# Side-chain choices in a minibinder against a type II haloacid dehalogenase

Target, a type II haloacid dehalogenase from Chloroflexota: MTSAALGDIRAITLDMYGTLLDLETGFAQGFGRFLKSKGSSRHAAEVIQIWEAVYLRESMVDTMLGRGRTLFEKVRRECLSQVFSSLHVDHKPEDIERLLTTDAQVSLFPDVQEGVSALREKFTVSVLSNGDLDSLDRAISGLSIPVHKVISAEQAGAYKPHSVVYRTATEQLNLQPSQILHVAAHTWDIRGAKAFGFMGAYLNRDNIPYGGGFPQADLEITTLTELAEILGV

Starting minibinder, 84 residues: MRYLGYELDSLEDITDFFLDKFQDSVDNPDDFSLDFLDEIEEQLEDAMEEVSGLDDPDLRAHMNMMAEIFGIEIWLIKRERRRR

This is the structural model for those sequences.
């Protein structure tokens, strides 16, 4: 990647779940109490990670089947039930709803407020997320995330990394793909954005190497404030 | 295109192959030995590198999604086997 390519960037798109929102920490206490109450020896972090993998896989399968996009909140709830069943954890729909709402304490990663505020001094900053639009709007308002725009895969009728999601973002931003830097904590999202022609910044939240998957990220960072420094903000 | 020992020449072939192998992993998870899972992971890395060079963006996106779905499935299977 060259500094000339960075000079063409006009907008930054930010993944939300696991990139801005610290979901594992936010769900950990509620999941831990629930699993203990059911006699499970599973740790909350493990179950949350399995659940994330399962609903990510199912959202991609939903897109590949082409039957109209299932709402992300429905996918997440059904997959949690599936995960609990596969782990032999007795549960009811009311338990799942409580775990995802009243028991959840989801907050931002520590660098997000400062990092997003800095980036918006120079760039249009937008969320670009698999989340349903109303869920994203509530989270952004409730956590005072200082983005300019919110773009949901719901508006594209698909899930990332399908190209139509990134195309929808270029259309709503009125930019060419090469003018957009996509920032995400998930390698598959960076690969999808890069394949469509965005620039990609891998935000390595969990100290997991990007790996050998192609296309490679243009930047690897550990915080949004580091990204702001690289981009001269 | 060659993937997991198969010649896959169209989006329809790739979709049919994926749905078949995904269903196999759900129906028969114990048939996927650790050696076979390691081979699949290696071939997914090779496929992702090959896909990065394609000049058909719809085919490239489809192949990427198939590889991502398989990668997640393999990760899930390996995680459960480590606990046994």
């Amino acid at each position: 990647m060259t500094s000339a390519a960075l000079g063409d960037i006009r907008a930054i798109t930010l993944d939300m779940y696991g990139t801005l929102l610290d979901l594992e920490t936010g769900f950990a206490q509620g999941f831990g109490r629930f699993l203990k109450s059911k006699g499970s020896s599973r740790h909350a972090a493990e179950v949350i990670q399995i659940w994330e993998a399962v609903y990510l896989r199912e959202s991609m399968v939903d897109t590949m089947l082409g039957r109209g996009r299932t709402l992300f909140e429905k996918v997440r709830r059904e997959c949690l039930s599936q995960v609990f069943s596969s782990l032999h954890v007795d549960h009811k729909p009311e338990d799942i709803e409580r775990l995802l709402t009243t028991d959840a304490q989801v907050s931002l990663f520590p660098d997000v407020q400062e990092g997003v505020s800095a980036l918006r001094e120079k760039f249009t900053v937008s969320v670009l997320s698999n989340g349903d639009l109303d869920s994203l709007d509530r989270a952004i308002s409730g956590l005072s995330i200082p983005v300019h725009k919110v773009i949901s895969a719901e508006q594209a009728g698909a899930y990332k990394p399908h190209s139509v999601v990134y195309r929808t973002a270029t259309e709503q931003l009125n930019l060419q793909p090469s003018q957009i830097l996509h920032v995400a904590a998930h390698t598959w999202d960076i690969r999808g954005a890069k394949a469509f022609g965005f620039m990609g910044a891998y935000l390595n939240r969990d100290n997991i190497p990007y790996g050998g998957g192609f296309p490679q990220a243009d930047l690897e960072i550990t915080t949004l404030t580091e990204l702001a420094e690289i981009l001269g903000v | 295109m060659r993937y997991l020992g198969y010649e896959l020449d169209s989006l329809e072939d790739i979709t049919d192959f994926f749905l078949d192998k995904f269903q196999d992993s759900v129906d028969n998870p114990d048939d996927f030995s650790l050696d076979f899972l390691d081979e699949i992971e290696e071939q997914l890395e090779d496929a992702m590198e090959e896909v990065s060079g394609l000049d058909d963006p719809d085919l490239r996106a489809h192949m990427n999604m198939m590889a991502e779905i398989f990668g997640i499935e393999i990760w899930l299977i390996k995680r459960e086997r480590r606990r046994r």

The site was mostly helical. One target stretch presented Ile50, Ala53, Val54, Leu56, Met60, Val61 and Met64, with Arg57 among these nonpolar residues and Arg42 and Glu46 at one end. A neighbouring patch included Pro161, His162, Trp188, Arg191 and Ala195. The binder met this surface mainly with its third helix, where all the mutations below lay.

Both the structures and the effects judged from their interfaces were computed, not measured.

## 1. Glutamate in place of Ile72

Glutamate in place of Ile72 was predicted to destabilize the complex severely, so the starting design remained the baseline. The isoleucine had nestled against the target's Ala53, Leu56, Arg57 and Met60, whereas the mutant could not be placed reliably. Burying a carboxylate there probably cost more than the nearby arginine could repay.

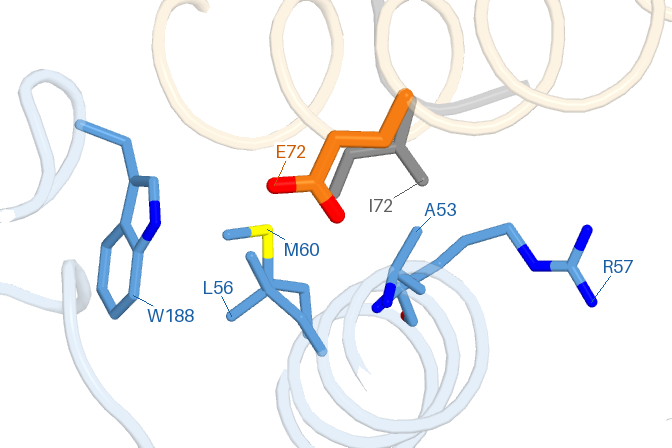
Glutamate (orange) in place of Ile72 (gray), overlaid on the baseline pose, with target Ala53, Leu56, Arg57, Met60 and Trp188 in blue. Throughout, dashed lines are the polar contacts of just the one model drawn; the description keeps to bonds found in a majority of the models.

## 2. Tyrosine in place of Ile72

With tyrosine in place of Ile72, predicted binding was greatly reduced. No trustworthy bound arrangement emerged. The spot between target Ala53 and Met60 may have been too tight for a ring, or poorly suited to a hydroxyl.

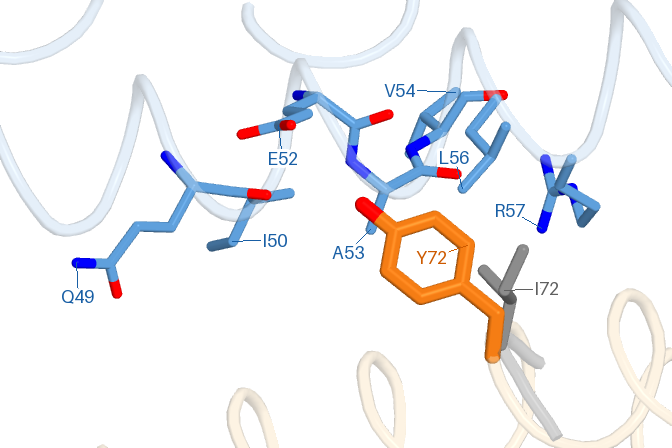
Tyrosine in place of Ile72, overlaid on the baseline pose, near target residues including Ala53, Leu56 and Arg57.

## 3. Serine in place of Arg83

Serine in place of Arg83 was predicted to improve binding greatly, and this became the baseline. The arginine had formed a salt bridge with target Glu46 but also pressed against target Arg42, another positive charge. Serine only grazed Arg42, so relief of that repulsion plausibly outweighed the lost bridge.

Elsewhere, binder Asp58 gained a hydrogen bond to target Ser163 and a salt bridge with target Arg167, which may also have contributed. The binder's Phe22, Trp75 and Glu80 lost their respective contacts with target Arg57, Gln49 and Arg42.

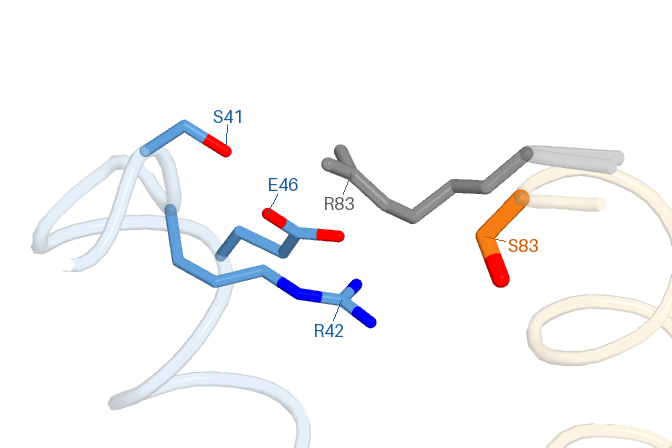
Serine in place of Arg83, with target Ser41, Arg42 and Glu46.

## 4. Methionine in place of Leu76

Methionine in place of Leu76 was expected to hurt and was not kept. Both side chains rested on target Val54, so the contacts did not explain the difference. Methionine's greater flexibility may have made it costlier to hold still.

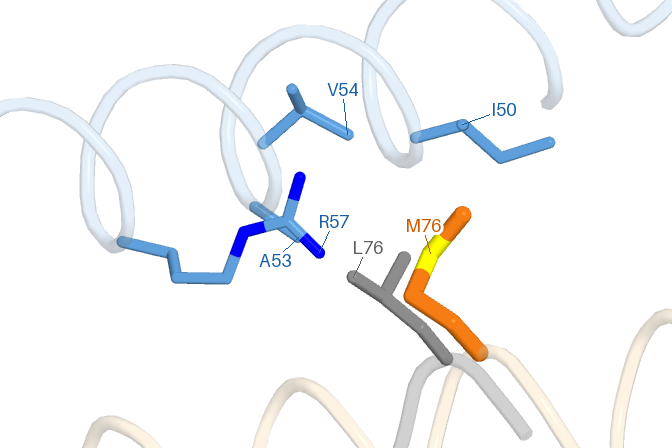
Methionine in place of Leu76, with target Ile50, Ala53, Val54 and Arg57.

## 5. Tyrosine in place of Leu76

With tyrosine in place of Leu76, the modelled interface deteriorated sharply. Leucine had leaned on target Val54, but the tyrosine variant had no convincing docked position. Together with round 4, this suggested a preference for a compact, branched nonpolar side chain.

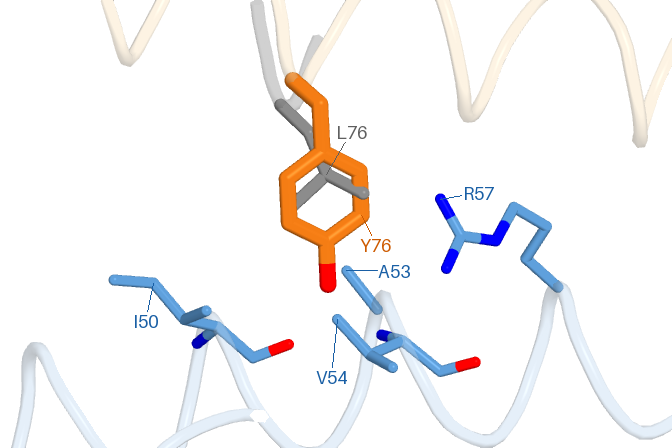
Tyrosine in place of Leu76, overlaid on the baseline pose, with target Ile50, Ala53, Val54 and Arg57.

## 6. Leucine in place of His62

Leucine in place of His62 was predicted to impair binding. Histidine had touched target Met64; leucine reached Met60 as well, and the binder shifted. Its Leu11 met target Met64, and its Glu12 and Thr15 met target Leu65. In exchange, binder Met48 and Glu49 left target Arg191 and Phe214, and binder Asp58 lost its bridge to target Arg167. The added packing apparently did not cover those losses.

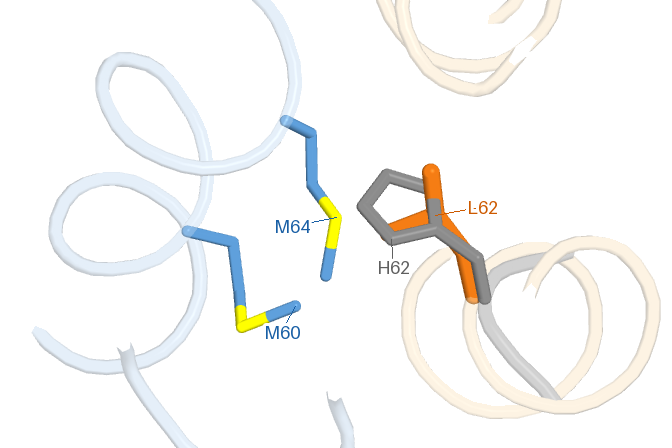
Leucine in place of His62, with the baseline binder overlaid on the new pose, beside target Met60 and Met64.

## 7. Phenylalanine in place of Ile72

Phenylalanine in place of Ile72 was expected to hurt badly. Isoleucine's fit against target Ala53, Leu56, Arg57 and Met60 again gave way to an uncertain placement. Since phenylalanine lacks tyrosine's hydroxyl, ring size and shape were the likelier problem for both aromatics.

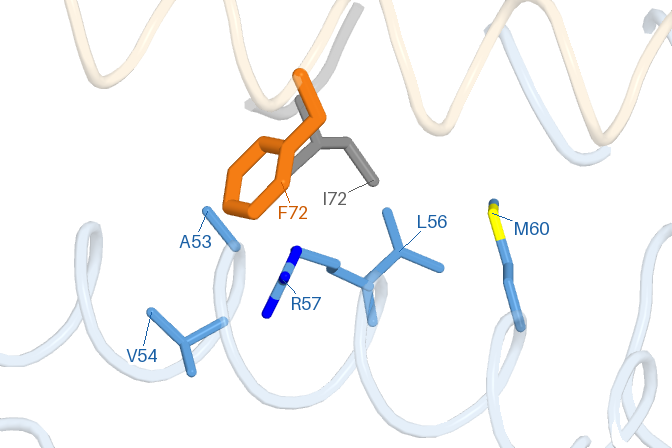
Phenylalanine in place of Ile72, with target Ala53, Val54, Leu56, Arg57 and Met60.

## 8. Alanine in place of Ile69

Alanine in place of Ile69 was predicted to destabilize the complex strongly. Isoleucine had covered target Met60 and Val61, and without it the binding geometry was unreliable. A lone methyl group probably left that hydrophobic surface underfilled.

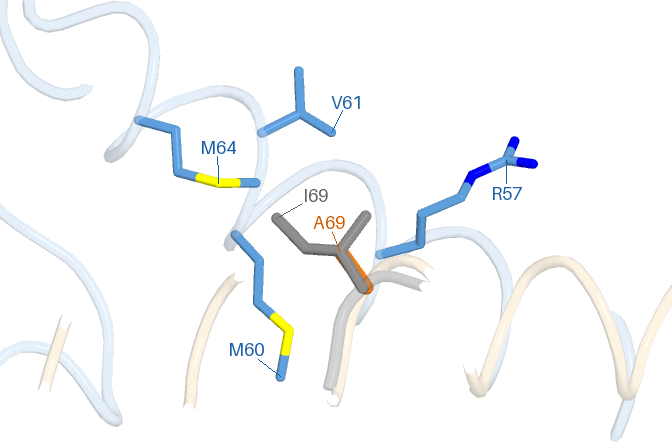
Alanine in place of Ile69, with target Arg57, Met60, Val61 and Met64.

## 9. Aspartate in place of Glu68

Aspartate in place of Glu68 greatly reduced predicted binding. Glutamate had lain against target Met60 and Trp188 while forming a salt bridge with Arg191. Aspartate kept the bridge and packed against Arg191, but lost the other two contacts, and the binder sat differently. Glutamate's extra methylene seemed to let it pair its charge and reach the nonpolar surface at once.

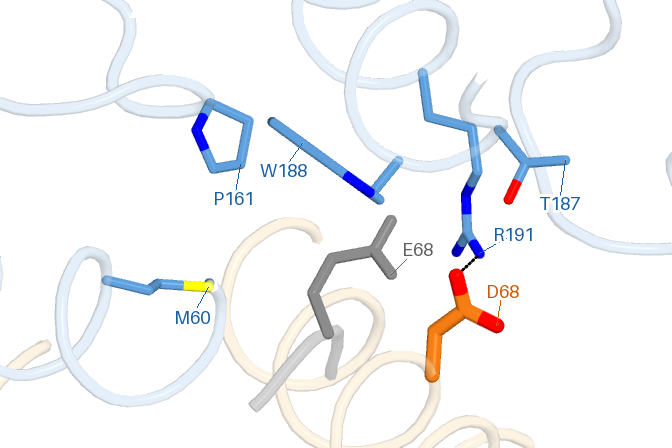
Aspartate in place of Glu68, near target residues including Met60, Trp188 and Arg191.

## 10. Valine in place of Met66

With valine in place of Met66, the modelled interface deteriorated. Either residue contacted target Met64. Binder Phe22 regained target Arg57, while binder Asp58 lost its hydrogen bond to target Ser163. That loss, or valine's weaker tendency to form helices, could have been responsible.

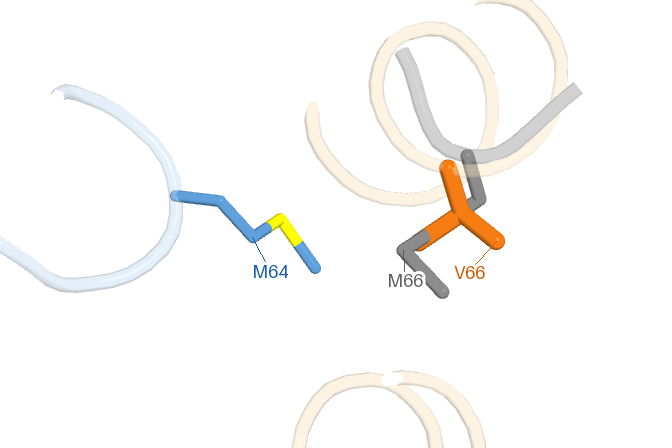
Valine in place of Met66, beside target Met64.

## 11. Tyrosine in place of Ala61

Tyrosine in place of Ala61 was predicted to impair binding severely. Alanine had sat against target Ser163; tyrosine instead reached target Gly192 and Ala195, hydrogen bonding to the Gly192 backbone. The binder moved, and its Met48, Asp58 and Met65 lost contacts with target Arg191, Arg167 and Met60, respectively. Making room for the ring probably disturbed the wider interface.

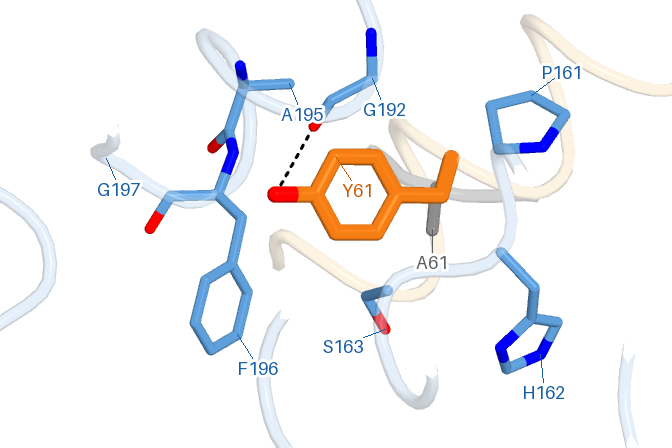
Tyrosine in place of Ala61, near target residues including Ser163, Gly192 and Ala195.

## 12. Leucine in place of Glu73

With leucine in place of Glu73, predicted binding fell steeply. Glutamate had both packed against target Arg57 and paired with its charge, and the mutant yielded no dependable complex. Leucine presumably left that arginine without a needed polar partner.

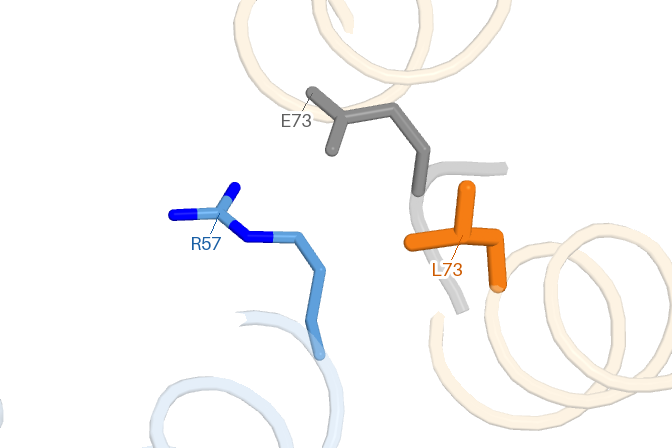
Leucine in place of Glu73, beside target Arg57.

## 13. Asparagine in place of Asp58

Asparagine in place of Asp58 was expected to hurt a great deal. Aspartate had hydrogen bonded to target Ser163 and bridged to Arg167. Asparagine made no lasting target contact, and the binder docked differently. Because the two are similar in size, the missing negative charge was the likely cause.

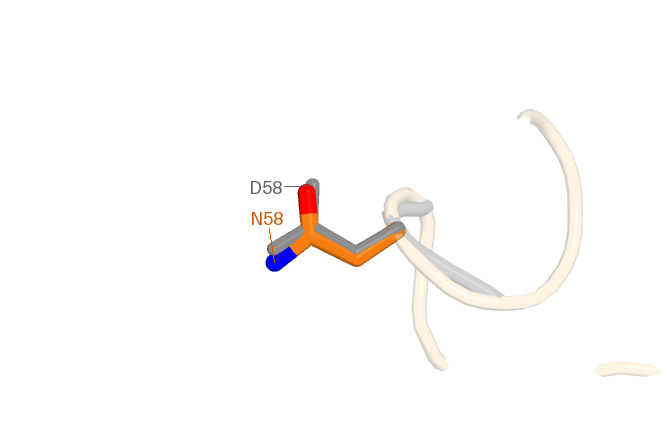
Asparagine in place of Asp58, with the baseline binder overlaid on the new pose and no target residue near enough to show.

## 14. Threonine in place of Ala61

Threonine in place of Ala61 was predicted to stabilize the complex, and it joined Ser83 in the baseline. It kept alanine's contact with target Ser163 and added Ala195 and Phe196. Binder Arg60 gained a hydrogen bond to the target's Phe196 backbone and binder Asn64 met target Arg191, although binder Met65 and Ile69 lost target Thr63 and Val61, respectively. Threonine seemed to fill a space that tyrosine had overfilled.

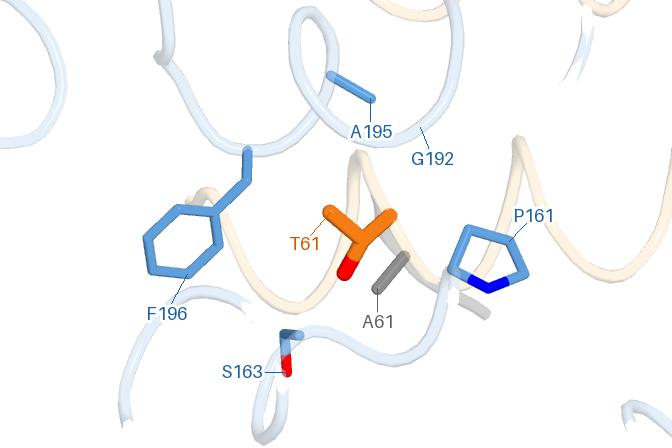
Threonine in place of Ala61, near target residues including Ser163, Ala195 and Phe196.

## 15. Lysine in place of Arg79

Lysine in place of Arg79 left predicted binding essentially unchanged, and the baseline retained arginine. Both lay against target Ile50, suggesting that either long side chain could supply the packing.

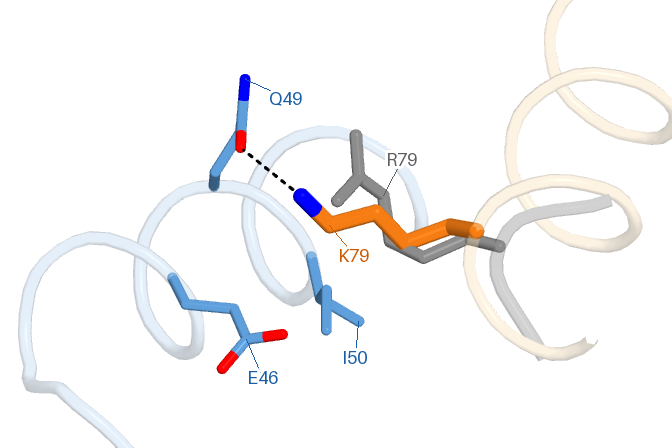
Lysine in place of Arg79, with target Glu46, Gln49 and Ile50.

## 16. Leucine in place of Met65

With leucine in place of Met65, the modelled interface deteriorated greatly. Both touched target Met60, Met64 and Pro161, but leucine traded target His162 for Thr63. Binder Thr61 gained target His162 and a hydrogen bond to the Ser163 backbone, and binder Ile69 recovered target Val61. However, binder Pro57 left target Phe196, and binder Asp58 lost both its polar links. The branched side chain may have seated this end of the helix less well.

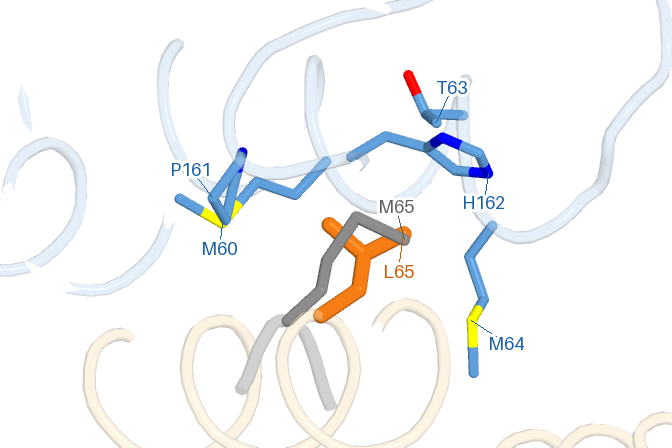
Leucine in place of Met65, with target Met60, Thr63, Met64, Pro161 and His162.

## What this target wants from a binder

The best design carried serine in place of Arg83 and threonine in place of Ala61, and its predicted binding was greatly improved over the start, with a confidently modelled interface.

Final sequence: MRYLGYELDSLEDITDFFLDKFQDSVDNPDDFSLDFLDEIEEQLEDAMEEVSGLDDPDLRTHMNMMAEIFGIEIWLIKRERRSR

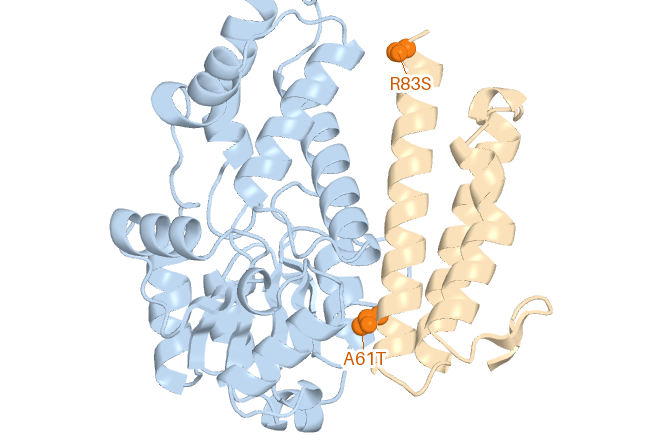
The final complex, with the target pale blue, the binder pale orange, and binder Thr61 and Ser83 as orange spheres.

The predictions favored a nonpolar stripe along the binder's third helix: flexible Met65, then branched Ile69, Ile72 and Leu76. Around it, binder Asp58, Glu68 and Glu73 paired with target Arg167, Arg191 and Arg57, respectively. On the binder, they also preferred modestly sized threonine at 61, small neutral serine at 83, and the existing His62 and Met66, while 79 accepted arginine or lysine.

They disfavored aromatic rings at binder positions 61, 72 and 76, a negative charge at 72, trimming 68 or 69, neutralizing 58 or 73, and an arginine beside target Arg42. Even exchanging methionine and leucine at 65 or 76 was expected to hurt, so shape appeared to matter alongside hydrophobicity.